The binder covers a mostly helical surface of a barstar (barnase inhibitor) domain-containing protein from Lactiplantibacillus, where acidic side chains lie beside aromatic ones. It is a nanobody, numbered sequentially along its chain rather than by an antibody scheme.

Target: MKKNTISYVDKVELVSLKERLNDLNYFVVTIPGKKICTFRQYLNFMGKKFKMPDYAGFAAYSDWMTDLSWIPNQKIAVIINEYGRFMNKKPKLKSLIMDSFEDDILPFWEKDVVQFMVGGKPRIFEVYIVK

Starting nanobody, the first lead: DVQLVESGGGSVQAGGSLRLSCAASGKTYGLLKMGWFRQAPGKEREGVAAGGTATGNTYYADSVKGRFTVSLDNAENTVYLQMNSLKPEDTALYYCAALNFGPRDDGSGRSTIYWGQGTQVTVSS

Co-folded model of the target and the binder:
């Protein structure tokens, strides 16, 4: 059973979701999907919201997304609003982003972090897709 | 596939120094992190030091901070461990490991951790 997952959430549930995540002390990043149309916009937005030291490319982004040592929260959530509009003209890059969460970032925080973050602990990392 | 080859192990007296190196070869384009782990007889493998290949950020076990330094040469896909002020409790088989983001050889989409064969470090009092 996977603990870190990508989940779909109806728009009507979004307010209660955000309230629950706040009450549970999640670090929450909300992506305005209709405003993120390019890969550069995605990297800039995520780099800024996650307060990354640099985010010039996907490799740095990926390395920092598996570090997050400056974020003390044990629980992290990414919410993607307007998912149908999120990078809808760039489907290969949209898939790259989502595959990176499913196959790399979420499993890293679930298990692999113990090996490469010396003294590192697993974190809850959830991704929510909103229509 | 990624292959990792360690070198630089050996025997030294307490207080001495050793420098380990580990070269990665094969399909290295997805290497995200490289690091050093160790296992003493009868004990579980533990992380020693690691670094991110894209960011250069480094991580250390408390027991080695100030004595060991990890560094990465991305052009050569090589990670080094400089071990100074060695103690008998540092005696262990030292493994190189690499975290690779990308397709696995078994067809899974998950990231893969590759391991070297290990190099022995022995510190006598």
């Amino acid at each position: 059973m996977k603990k870190n997952t990508i989940s779909y959430v109806d728009k009507v549930e979004l307010v209660s979701l955000k309230e629950r995540l706040n009450d549970l002390n999640y670090f929450v990043v909300t992506i305005p999907g209709k405003k993120i149309c390019t890969f550069r916009q995605y990297l800039n937005f995520m780099g800024k919201k996650f307060k990354m030291p640099d985010y010039a490319g996907f490799a740095a982004y990926s390395d920092w997304m598996t570090d997050l040592s400056w974020i003390p929260n044990q629980k992290i959530a990414v919410i993607i609003n307007e998912y149908g509009r999120f990078m809808n003209k760039k489907p290969k890059l949209k898939s790259l982003i989502m595959d990176s969460f499913e196959d790399d970032i979420l499993p890293f925080w679930e298990k692999d972090v113990v090996q490469f973050m010396v003294g590192g602990k697993p974190r809850i990392f959830e991704v929510y897709i909103v229509k | 596939d990624v292959q990792l080859v360690e070198s630089g192990g050996g025997s030294v007296q307490a207080g001495g120094s050793l420098r380990l190196s580990c070269a990665a070869s094969g399909k290295t384009y997805g290497l995200l992190k490289m690091g050093w782990f160790r296992q003493a007889p009868g004990k579980e493998r533990e992380g020693v030091a690691a670094g991110g290949t894209a960011t250069g950020n480094t991580y250390y076990a408390d027991s080695v901070k100030g004595r060991f330094t990890v560094s990465l040469d991305n052009a050569e896909n090589t990670v080094y461990l400089q071990m100074n002020s060695l103690k008998p409790e540092d005696t262990a088989l030292y493994y190189c490991a690499a975290l690779n983001f990308g397709p696995r050889d078994d067809g899974s989409g998950r990231s893969t951790i590759y391991w070297g064969q290990g190099t022995q470090v022995t510190v006598s009092s």

All structures and changes in binding described here come from computation, not measurement.

## Candidate 1: A98V/R110W

In CDR3, A98 grazes the target's F116, and R110 its D103 and P107. Does A98V/R110W do anything to binding at all?

Prediction: Yes, it weakens it. V98 still only brushes F116, and W110 only D103. The added hydrophobic bulk apparently finds nothing to fill.

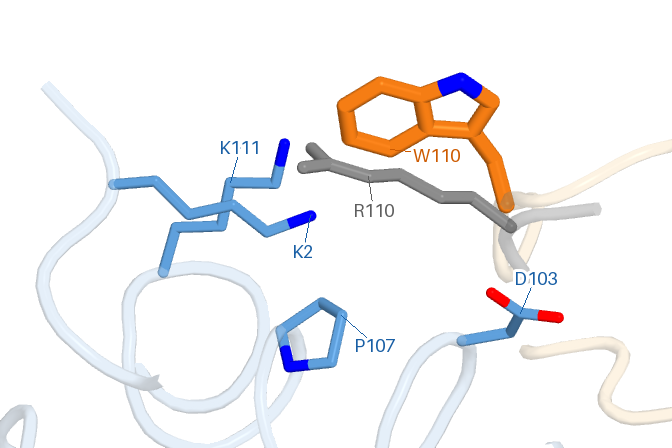
R110W near the target's D103, P107 and K111, with the old side chain gray, the new one orange and target residues blue. Only one of the repeated predictions is pictured each time, with dashes for its possible hydrogen bonds; the description keeps to bonds found in a majority of the models.

## Candidate 2: L32K/Y59W

L32 in CDR1 rests on the target's S62 and D63. Y59 in CDR2 hydrogen-bonds to the target's D67 and lies against it and M117. Does L32K/Y59W help, hurt or make no difference?

Prediction: It hurts. K32 adds a hydrogen bond to the target's A59 backbone, but W59 keeps only M117, and the binder's K33 trades its bond to the D63 backbone for one to T66. Losing hold of D67 may contribute.

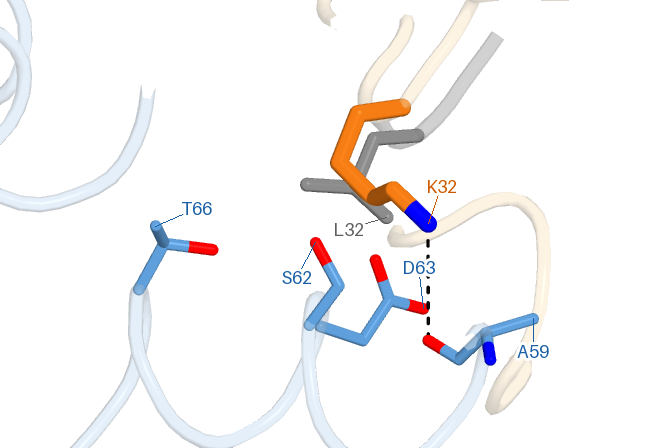
L32K beside the target's A59, S62, D63 and T66.

## Candidate 3: T53K/Y59W

T53 in CDR2 skims the target's D63, while Y59 bonds to its D67. How does T53K/Y59W alter recognition of the target?

Prediction: Recognition is about unchanged, and the current lead stays. W59 packs against D67 and M117 without tyrosine's hydrogen bond. K53 gains a backbone bond to D63, which may compensate.

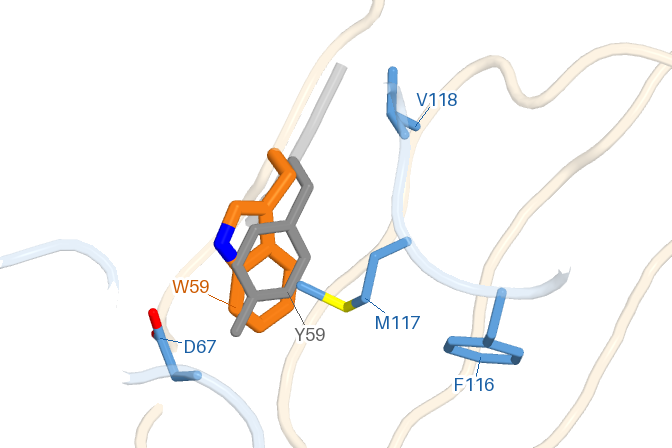
Y59W among the target's D67, F116, M117 and V118.

## Candidate 4: T55S/F101W

T55 in CDR2 hydrogen-bonds to the target's D63 and packs against it and W64. F101 in CDR3 lies on the target's T66 and D104. Is binding lost with T55S/F101W?

Prediction: Yes, it declines sharply. S55 keeps threonine's contacts and W101 also reaches S62 and I105, but the binder's K33 loses its bond to the D63 backbone. The larger ring may disturb its neighbours, though neither replacement is tested alone.

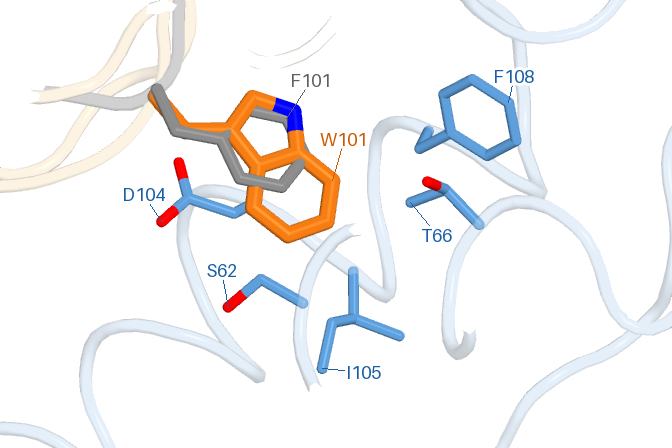
F101W with the target's S62, T66, D104, I105 and F108.

## Candidate 5: G35L/S111V

G35 in CDR1 hardly meets the target's F116. S111 in CDR3 hydrogen-bonds to the target's D112 and, backbone to backbone, to D103. Does G35L/S111V give better affinity than the current lead has?

Prediction: No, poorer affinity. V111 rests on D104 with serine's bonds gone. L35 reaches F116, but the binder's K33 and A97 lose it, suggesting that leucine displaces existing packing.

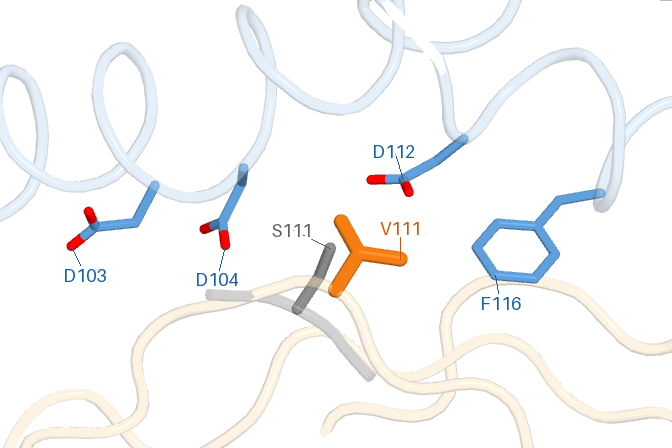
S111V near the target's D103, D104, D112 and F116.

## Candidate 6: L32N/T53V

L32 lies against the target's S62 and D63, and T53 only grazes D63. Does L32N/T53V affect binding?

Prediction: Yes, it strengthens it, and this becomes the current lead. N32 hydrogen-bonds to T66 and the S62 backbone, V53 still grazes D63, and the binder's R110 settles on the target's P107. An amide plausibly suits this polar patch better than leucine, although valine may contribute too.

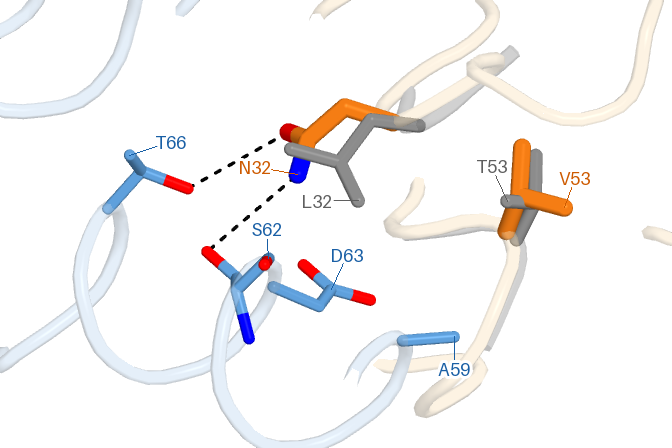
L32N/T53V beside the target's A59, S62, D63 and T66.

## Candidate 7: G52K/R110V

G52 in CDR2 just touches the target's D63, and R110 now rests on its P107. Is G52K/R110V helpful, harmful or neutral?

Prediction: Very harmful. The binder cannot be placed with confidence, so no new contacts can be read. Lysine may not fit where glycine sits, but that is a guess.

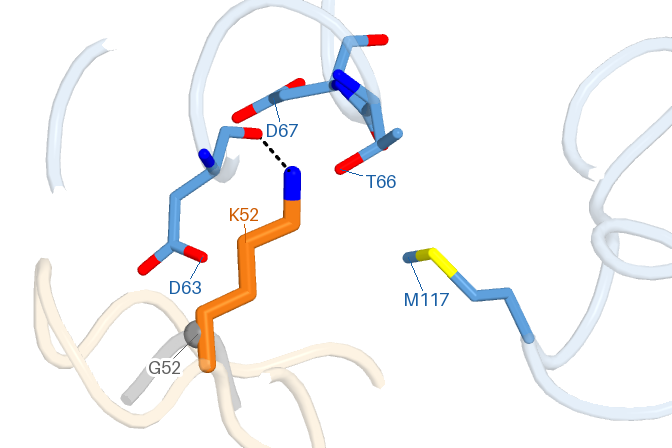
G52K with the target's D63, T66, D67 and M117.

## Candidate 8: G102I/I113M

In CDR3, the backbone of G102 hydrogen-bonds to the target's D104, and I113 sits against its F116. What does G102I/I113M do to recognition?

Prediction: Recognition worsens. I102 makes no lasting contact, and M113 keeps F116 while the binder's A97 loses it. The loop may need glycine's flexibility to present its backbone.

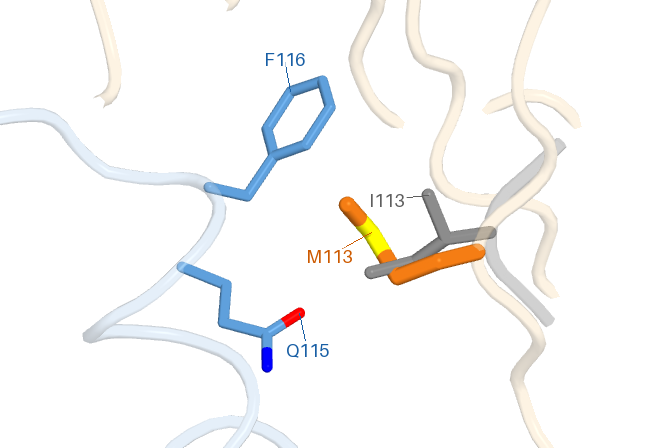
I113M next to the target's Q115 and F116.

## Candidate 9: T55N/D106L

T55 bonds to the target's D63 through backbone and side chain and lies against W64. D106 in CDR3 has no stable target contact. Is binding lost with T55N/D106L?

Prediction: No, it's gained, and both replacements enter the current lead. N55 keeps the backbone bond and packing, while L106 stays out of contact. The binder's N32 gains a bond to D63 and its S111 another to the target's D103 backbone, though the K33 salt bridge to D63 and R110's packing disappear. Shedding a negative charge near an acidic target may help.

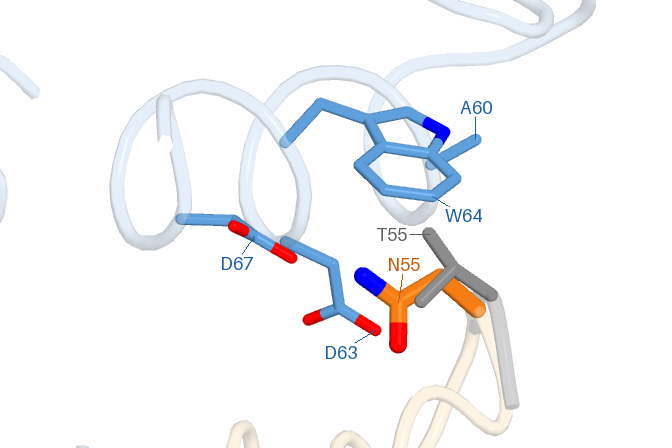
T55N among the target's A60, D63, W64 and D67.

## Candidate 10: F101L/S111T

F101 spans the target's S62, T66 and D104, and S111 bonds to its D103 backbone. Does F101L/S111T improve on the current lead's affinity?

Prediction: No, affinity is much poorer. L101 reaches only D104. T111 bonds to D103 and D104 but loses the backbone-to-backbone pairing. Reduced coverage and a shifted loop could both matter.

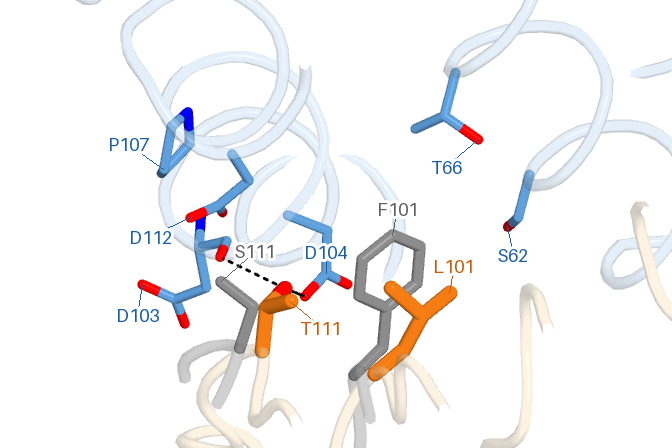
F101L/S111T with the target's S62, T66, D103, D104, P107 and D112.

## Candidate 11: A54S/Y59W

A54 in CDR2 touches the target's A59 and bonds through its backbone to D63, while Y59 bonds to D67. Does A54S/Y59W change binding at all?

Prediction: Yes, it weakens it greatly. S54 keeps alanine's contacts, W59 again lacks the D67 bond, and framework residue F37 loses the target's F116. Since Y59W is tolerated in candidate 3, its partner replacement or the changed lead probably matters.

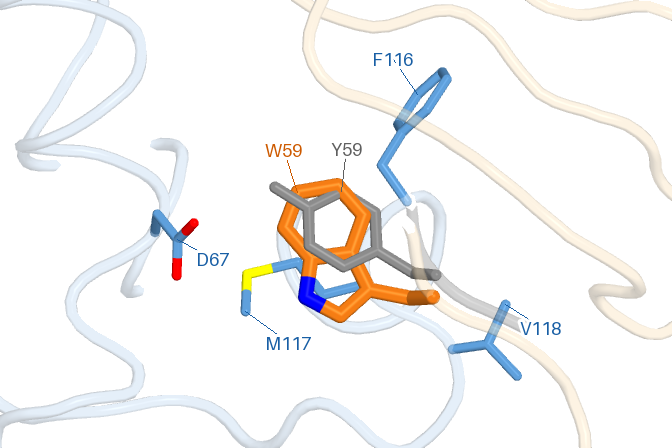
Y59W beside the target's D67, F116, M117 and V118.

## Candidate 12: G52S/Y59L

G52 brushes the target's D63, and Y59 engages its D67 and M117. How would you rate G52S/Y59L for binding?

Prediction: It hurts badly, despite a new salt bridge from the binder's R104 to the target's D103. S52 still only brushes D63, and L59 keeps just M117. Leucine lacks tyrosine's reach and hydroxyl, a likely cost.

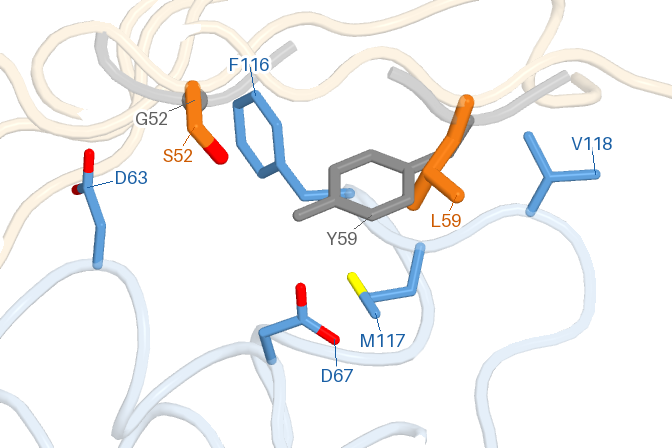
G52S/Y59L near the target's D63, D67, F116, M117 and V118.

## Candidate 13: N32T/N57D

N32 hydrogen-bonds to the target's D63 and T66, and N57 in CDR2 to its D67. How does N32T/N57D alter recognition?

Prediction: Recognition becomes far worse. T32 merely rests on D63, and D57 puts a negative charge beside D67. Lost bonds and repulsion probably add up.

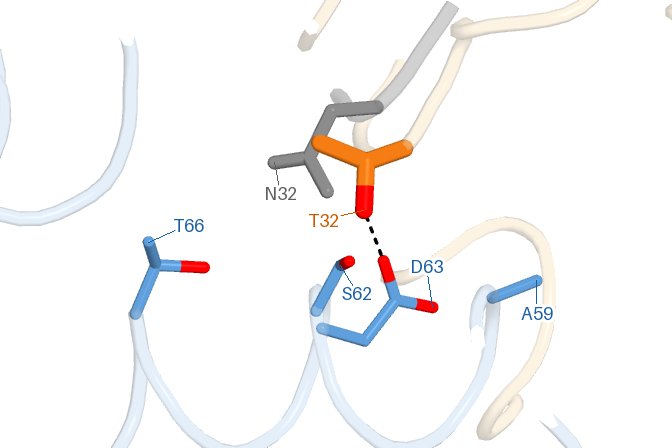
N32T beside the target's A59, S62, D63 and T66.

## Candidate 14: N57Q/N100Y

N57 bonds to the target's D67, while N100 in CDR3 has no consistent target contact. Does binding suffer with N57Q/N100Y?

Prediction: No, it improves, making this the current lead. Q57 gives up D67 to lie against W64, and Y100 stays out of contact. The binder's A54 gains packing on D63 and its L99 on the target's D112, while its R104 loses a salt bridge to the target's D104. A snugger overall fit may explain the gain.

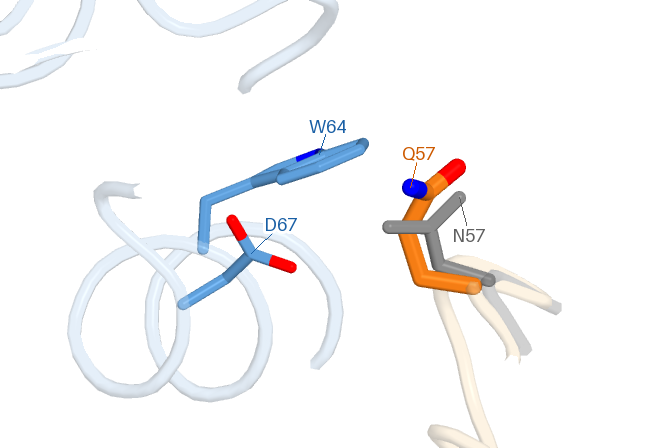
N57Q with the target's W64 and D67.

## Candidate 15: N55T/Q57R

N55 and Q57 both lie against the target's W64, and N55's backbone bonds to D63. Does N55T/Q57R give better affinity than the current lead has?

Prediction: No, poorer affinity. T55 regains its side-chain bond to D63, and R57 adds a salt bridge to D67 and a bond to S69. Yet the binder's N32 loses D63, its K33 the T66 backbone and its A50 the target's F116. Attractive local bonds seem to come at the expense of the wider fit.

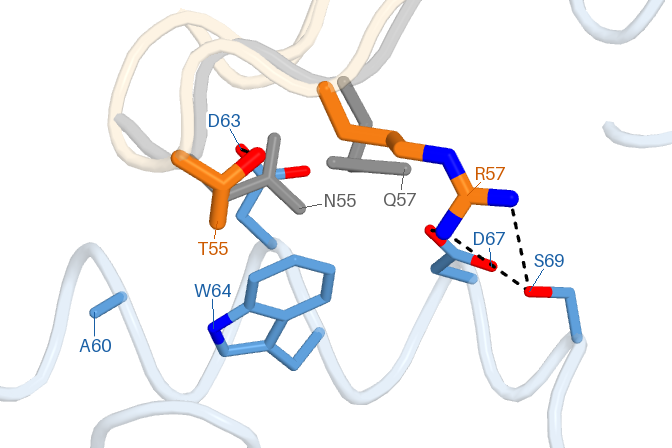
N55T/Q57R among the target's A60, D63, W64, D67 and S69.

## What this target wants

The best design is candidate 14, carrying L32N/T53V/T55N/N57Q/N100Y/D106L. It is predicted to bind far better than the start, with a confidently modelled interface.

Final nanobody: DVQLVESGGGSVQAGGSLRLSCAASGKTYGLNKMGWFRQAPGKEREGVAAGGVANGQTYYADSVKGRFTVSLDNAENTVYLQMNSLKPEDTALYYCAALYFGPRDLGSGRSTIYWGQGTQVTVSS

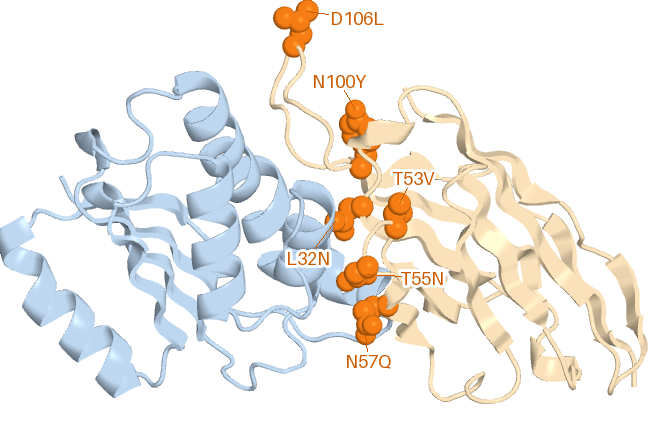
The final complex, with the target pale blue, the binder pale orange and side chains that differ from the start as orange spheres.

The predictions favor polar partners for the target's D63 and T66: the binder's N32 amide, K33 and the backbone of residues 53 to 55. They favor neutral amides at binder positions 55 and 57 against the target's W64, and tyrosine at 59 to bond with D67 while covering M117 and V118.

The target's F116 is the hydrophobic hub, surrounded by the binder's K33, F37, A50, A97, L99 and I113. In CDR3, the favored designs keep phenylalanine at 101 over the target's T66 and D104, glycine at 102, and serine at 111 paired with the D103 backbone.

Because replacements come in pairs, individual blame is uncertain. Still, the predictions argue against enlarging the binder's glycines at 35, 52 and 102, resizing F101, placing an acid beside the target's D67, or adding salt bridges at the cost of surrounding contacts.